Mutating a minibinder against a Roadblock/LC7 domain protein

The target, a Roadblock/LC7 domain protein from Roseobacteraceae: MIHSERLDAMRADIAGCSLVSFGDLQTALALRTSSAAPCPREKLDEIFAQAVASFAAADKLAQDMAQGGEPAEDTLVMTPRDLRVFVRSQSNGADVVCAVGDSHEAVPAMIASARELLRVAARGG

The starting binder, a minibinder of 67 residues: MEDEDEDDFYIILTRLKGYGFSIAPMGKDDDKDEAKEKAKKLIKEILENPDKYTLKEIIKKLQEFLK

The site centered on a target strand that included L76, V77 and M78. The binder's first strand paired with it, through backbone hydrogen bonds from I11 to M78 and from L13 to L76. On one side, both binder strands met the target helix bearing S54, A58 and L61. On the other, the binder's second helix covered a largely hydrophobic patch of L76, M78, L83, H104 and V107.

All structures and binding effects were computed, and none has been tested by experiment. Each variant was compared with the parent sequence, the best design up to that point. Mutations always refer to the binder.

Variant 1. L55K ranked far lower than the parent sequence. L55, in the second helix, had made no steady contact with the target, yet with lysine there the model could not place the binder reliably. The contacts did not explain the drop.

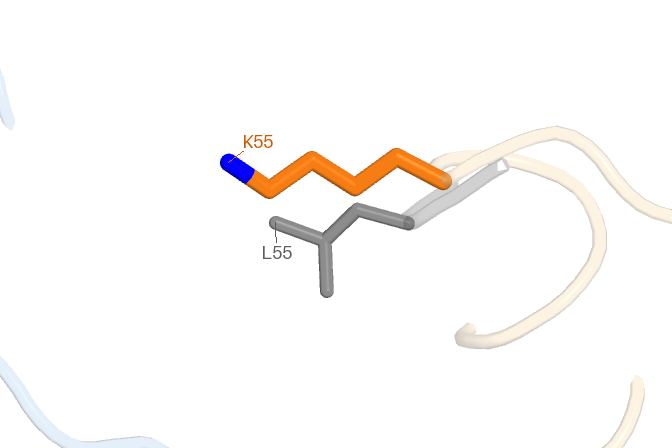
L55K overlaid on the parent's pose, with no target residue near enough to draw; close-ups show old side chains in gray, new ones in orange and target residues in blue. Dashes in these pictures mark polar contacts in a single prediction; the discussion ignores those that don't recur across predictions.

Variant 2. E4W, T14Y and L66I together left predicted affinity about level. W4, in the N-terminal loop, gained contacts with target E46, Q50, T79 and R84. On the first strand, Y14 kept A58 but traded T75 for A57 and L61, while helix residue I66 shifted from M78 and T79 to T79 and P80. Binder L13 also lost M78, and S22 lost L61, so gains and losses may have canceled.

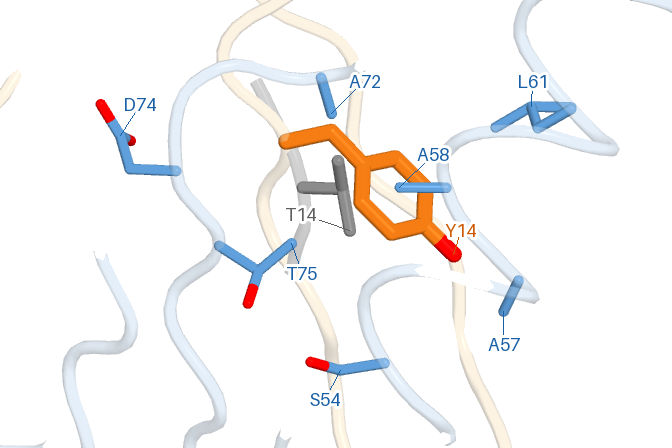
T14Y with target residues including A57, A58, L61 and T75.

Variant 3. I11V was predicted to diminish binding. I11 had both paired with the backbone of target M78 and rested against that residue, and the valine version had no dependable pose. Valine can make the same backbone bond, which suggested that the missing carbon mattered for packing.

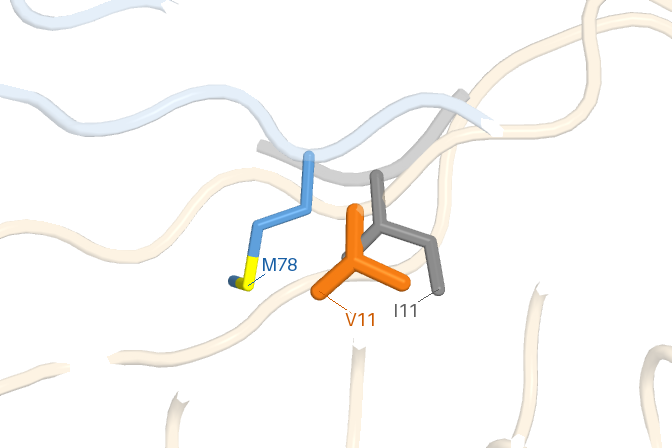
I11V beside target M78.

Variant 4. R15L made little difference to the ranking. Arginine on the first strand had only grazed target A72 and D74, whereas leucine lay against D74 and paired with its backbone. Extending the strand pairing brought no net gain, and binder S22 lost its contact with L61.

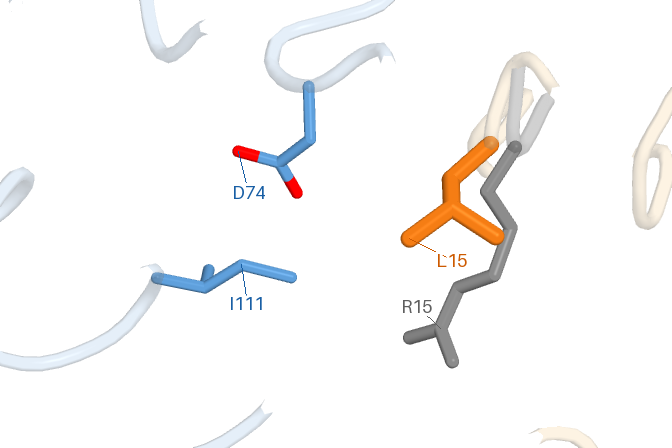
R15L with target D74 and I111.

Variant 5. D8Q with I59D was far less likely to bind, by the model. Loop residue D8 had formed a salt bridge with target R81, and helix residue I59 had nestled among L76, L83, H104 and V107. No clear binding mode emerged. Burying a carboxylate in that greasy patch was a plausible cause, though losing the charge at position 8 could have contributed.

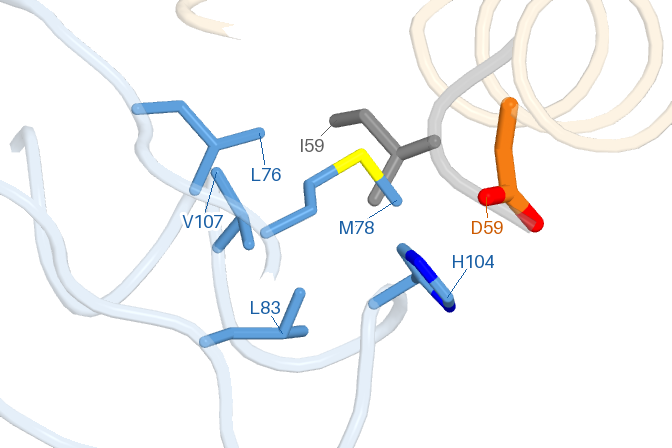
I59D among target L76, M78, L83, H104 and V107.

Variant 6. Y19F ranked about the same as the parent sequence. Tyrosine on the second strand had leaned on target M65, while phenylalanine only brushed M65 and Q67, and the contact between binder S22 and L61 disappeared. The hydroxyl seemed dispensable.

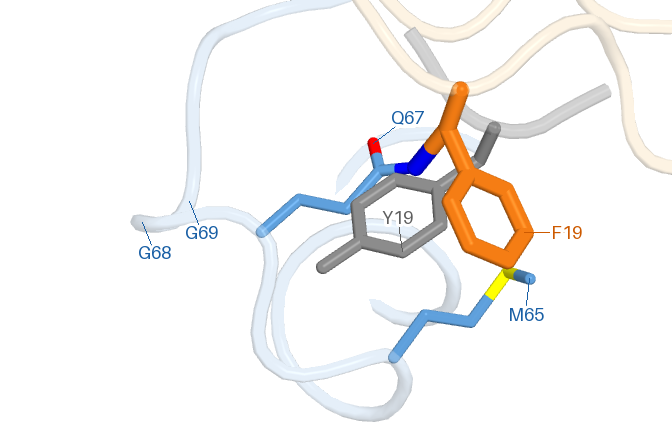
Y19F near target M65 and Q67.

Variant 7. Y19E plus Q63K ranked much worse. Y19 had covered target M65, and Q63, in the second helix, had touched L83 and hydrogen-bonded to the backbone of D102. The variant's placement was uncertain. Both mutations introduced charge beside a hydrophobic target residue, and either could have been responsible.

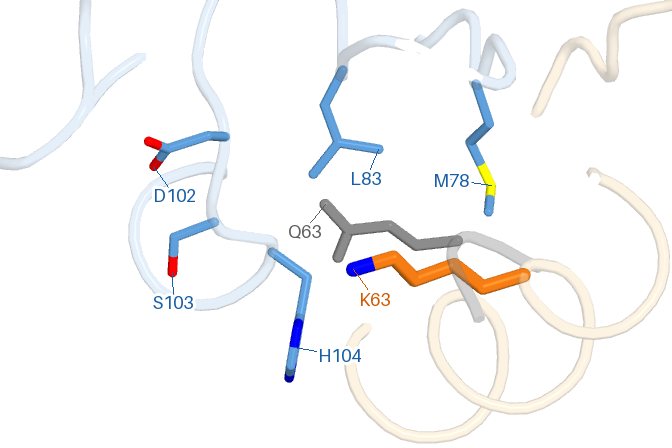
Q63K with target residues including M78, L83 and D102.

Variant 8. With R15L, K17Y and I59L, predicted affinity was lower. R15 had been peripheral, loop residue K17 had touched target E70, and I59 had filled the patch around L76 and V107. The model gave no trustworthy complex. Because R15L alone had been neutral, suspicion fell on removing a positive charge near E70, reshaping the side chain at 59, or both.

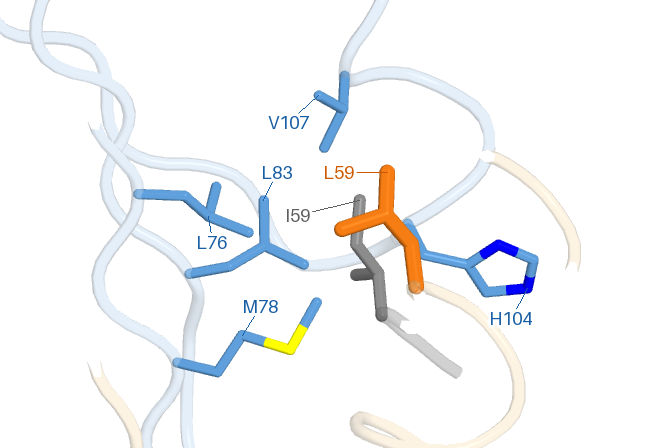
I59L facing target L76, M78, L83, H104 and V107.

Variant 9. S22Y was predicted to boost binding. Serine on the second strand had reached only target L61, but tyrosine spanned A57 and L61. Alanine leaves room on a helix surface, and the ring probably filled it. Binder L16 also gained a contact with A72, and Y19 with L61. This variant became the parent sequence.

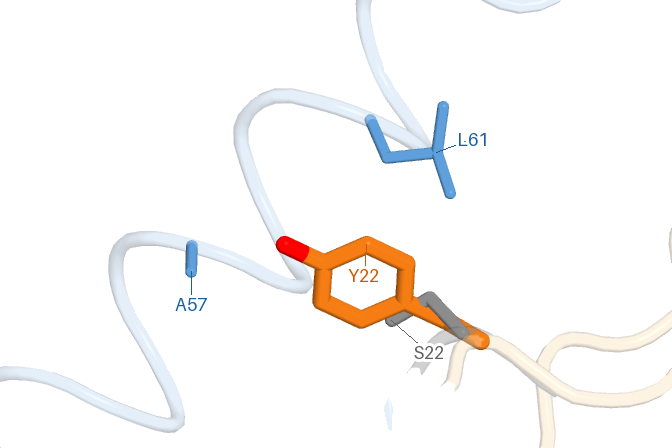
S22Y against target A57 and L61.

Variant 10. Y10W, L16E and I59Q together ranked far lower. On the first strand, Y10 had lain over target V77 and T79, and L16 against L61 and A72, while I59 had occupied its hydrophobic patch. The binder's position could no longer be predicted with confidence. Two nonpolar contacts had been given polar side chains, a likely penalty, but the bulkier ring at 10 could not be excluded.

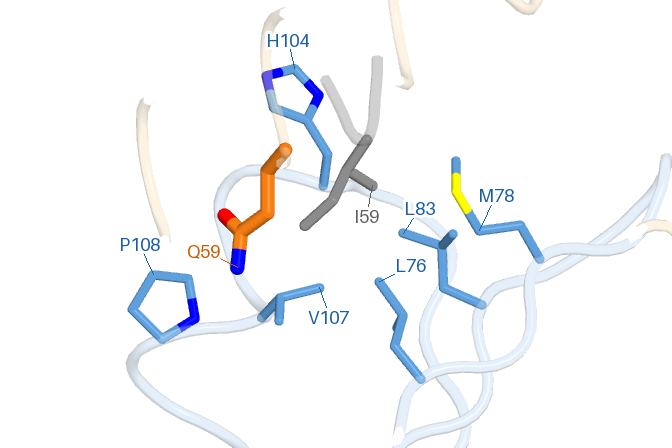
I59Q with target residues including L76, L83, H104 and V107.

Variant 11. Y10F, Q63M and L66Y were predicted to diminish binding sharply. Y10 had contacted target V77 and T79, Q63 had met L83, and L66 had sat on M78 and T79. No reliable pose remained to inspect. Tyrosine may have crowded position 66, or the hydroxyl at 10 may have mattered, but the three mutations were not separated.

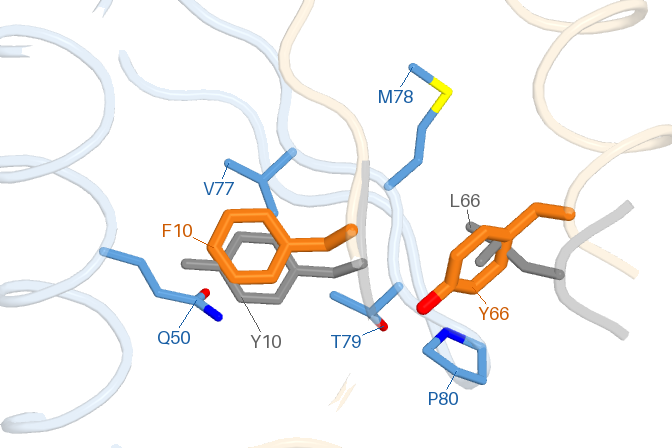
Y10F and L66Y around target Q50, V77, M78, T79 and P80.

Variant 12. I12T with L16I ranked higher. I12 had simply rested on target S54, whereas threonine hydrogen-bonded to S54, T75 and the backbone of L76. A small hydroxyl side chain appeared to suit this polar spot. Position 16 kept L61 and exchanged A72 for A58. Binder L13 and T14 gained hydrogen bonds to T75 and M26 reached A53, although K17 lost a salt bridge with E73. Neither mutation could be credited alone, and both entered the parent sequence.

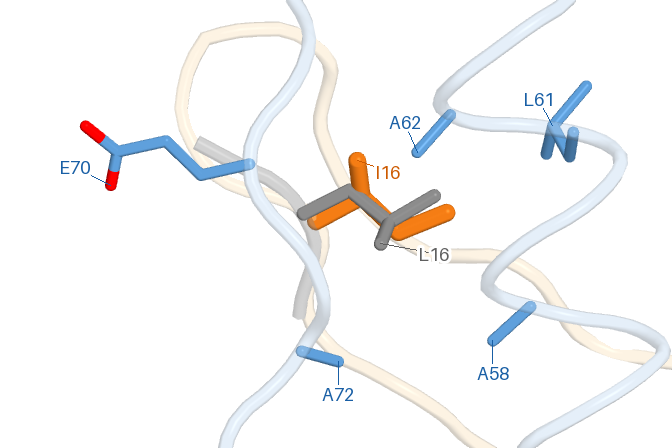
L16I with target residues including A58, L61 and A72.

Variant 13. L55K, on this newer parent sequence, left the ranking essentially unchanged. Leucine again had no steady target contact, but lysine now formed a salt bridge with D74. Binder I11 gained packing against M78, while L13 lost it against L76. The contrast with variant 1 suggested that the effect depended on the surrounding sequence.

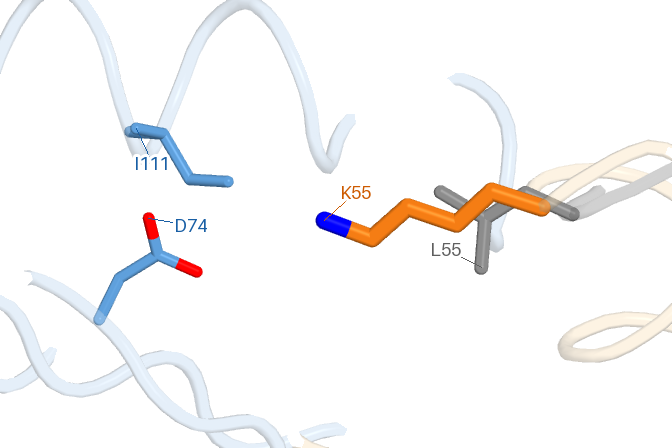
L55K with target D74 and I111.

Variant 14. E6W, K56T and Q63L ranked on a par with the parent sequence. Loop residue 6 gave up a salt bridge with target R81 and scarcely reached E46. In the second helix, position 56 exchanged its salt bridge with E105 for contacts with H104 and P108, and position 63 moved from L83 to M78. New packing may have offset the lost charge pairs.

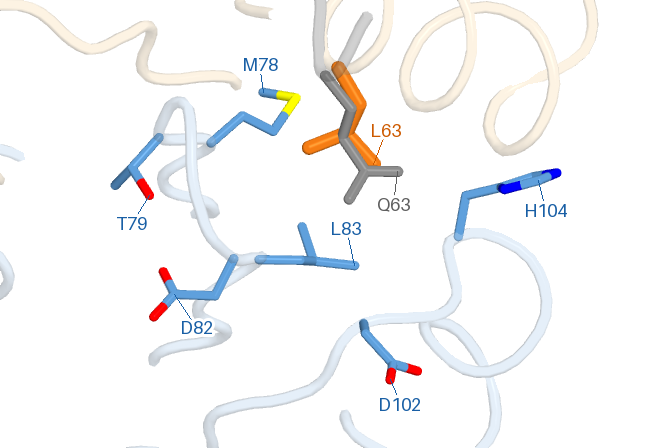
Q63L with target residues including M78, L83 and D102.

Variant 15. D5E had no appreciable effect on predicted affinity. The mutation preserved the charge in the N-terminal loop, and neither side chain engaged the target consistently.

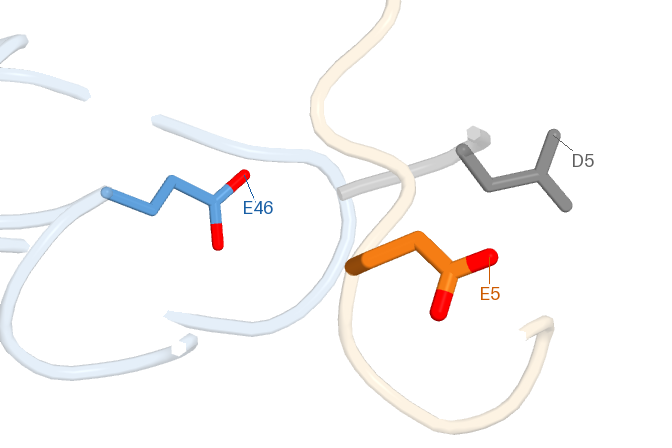
D5E near target E46, with the old binder overlaid on the new pose.

Variant 16. M1S, D3F and E6D together ranked better. Positions 1 and 3 made no steady target contact before or after. E6 had paired with target R81, whereas the shorter D6 formed salt bridges with both R81 and R84, touched T79 and made a backbone hydrogen bond to Q50. That may have outweighed its proximity to acidic E46 and D82, the approach of binder D5 to E46, and the loss of L13's packing on L76. The contacts pointed to E6D, although it was never tested alone. All three mutations were kept.

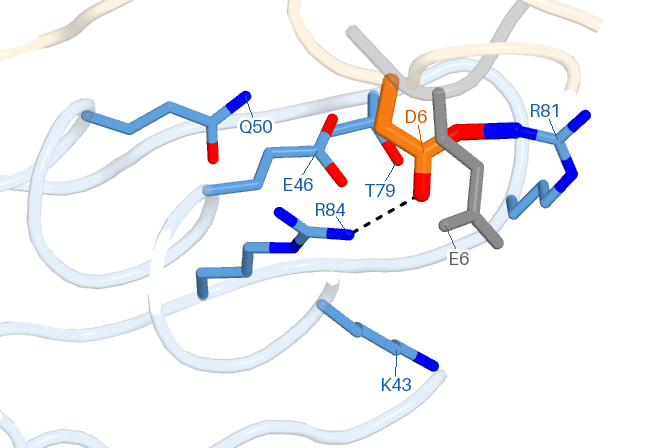
E6D with target residues including E46, Q50, T79, R81 and R84.

The best design overall was variant 16, which carried M1S, D3F, E6D, I12T, L16I and S22Y. It ranked far higher than the starting binder, and its interface was predicted with confidence.

The final sequence: SEFEDDDDFYITLTRIKGYGFYIAPMGKDDDKDEAKEKAKKLIKEILENPDKYTLKEIIKKLQEFLK

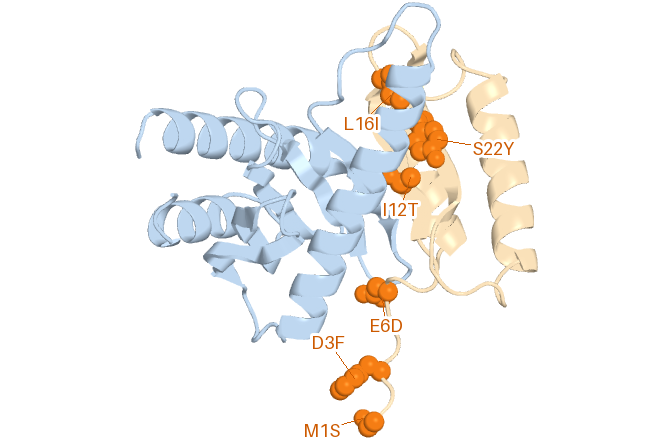
The final complex, with the target in pale blue, the binder in pale orange and side chains that differ from the start as orange spheres.

For this target, the predictions favored a binder strand paired with M78 and L76 through positions 11 and 13, with isoleucine preferred over valine at 11. They favored an aromatic ring at binder position 22 over target A57 and L61 and, as a pair, threonine at 12 near S54 and T75 with isoleucine at 16 against A58 and L61. The best design also kept Y10 over V77 and T79, a ring at 19 near M65, and hydrophobic I59, L62 and L66 across the patch around L76 and M78. At the rim, it offered aspartate at 6 to R81 and R84.

The predictions disfavored variants that put charged or polar side chains at binder positions 16, 19 or 59, and even the one with leucine at 59, though all of these carried other mutations. Added contacts alone were often not enough: the designs that advanced appeared to match each side chain's size and polarity to the surface it faced.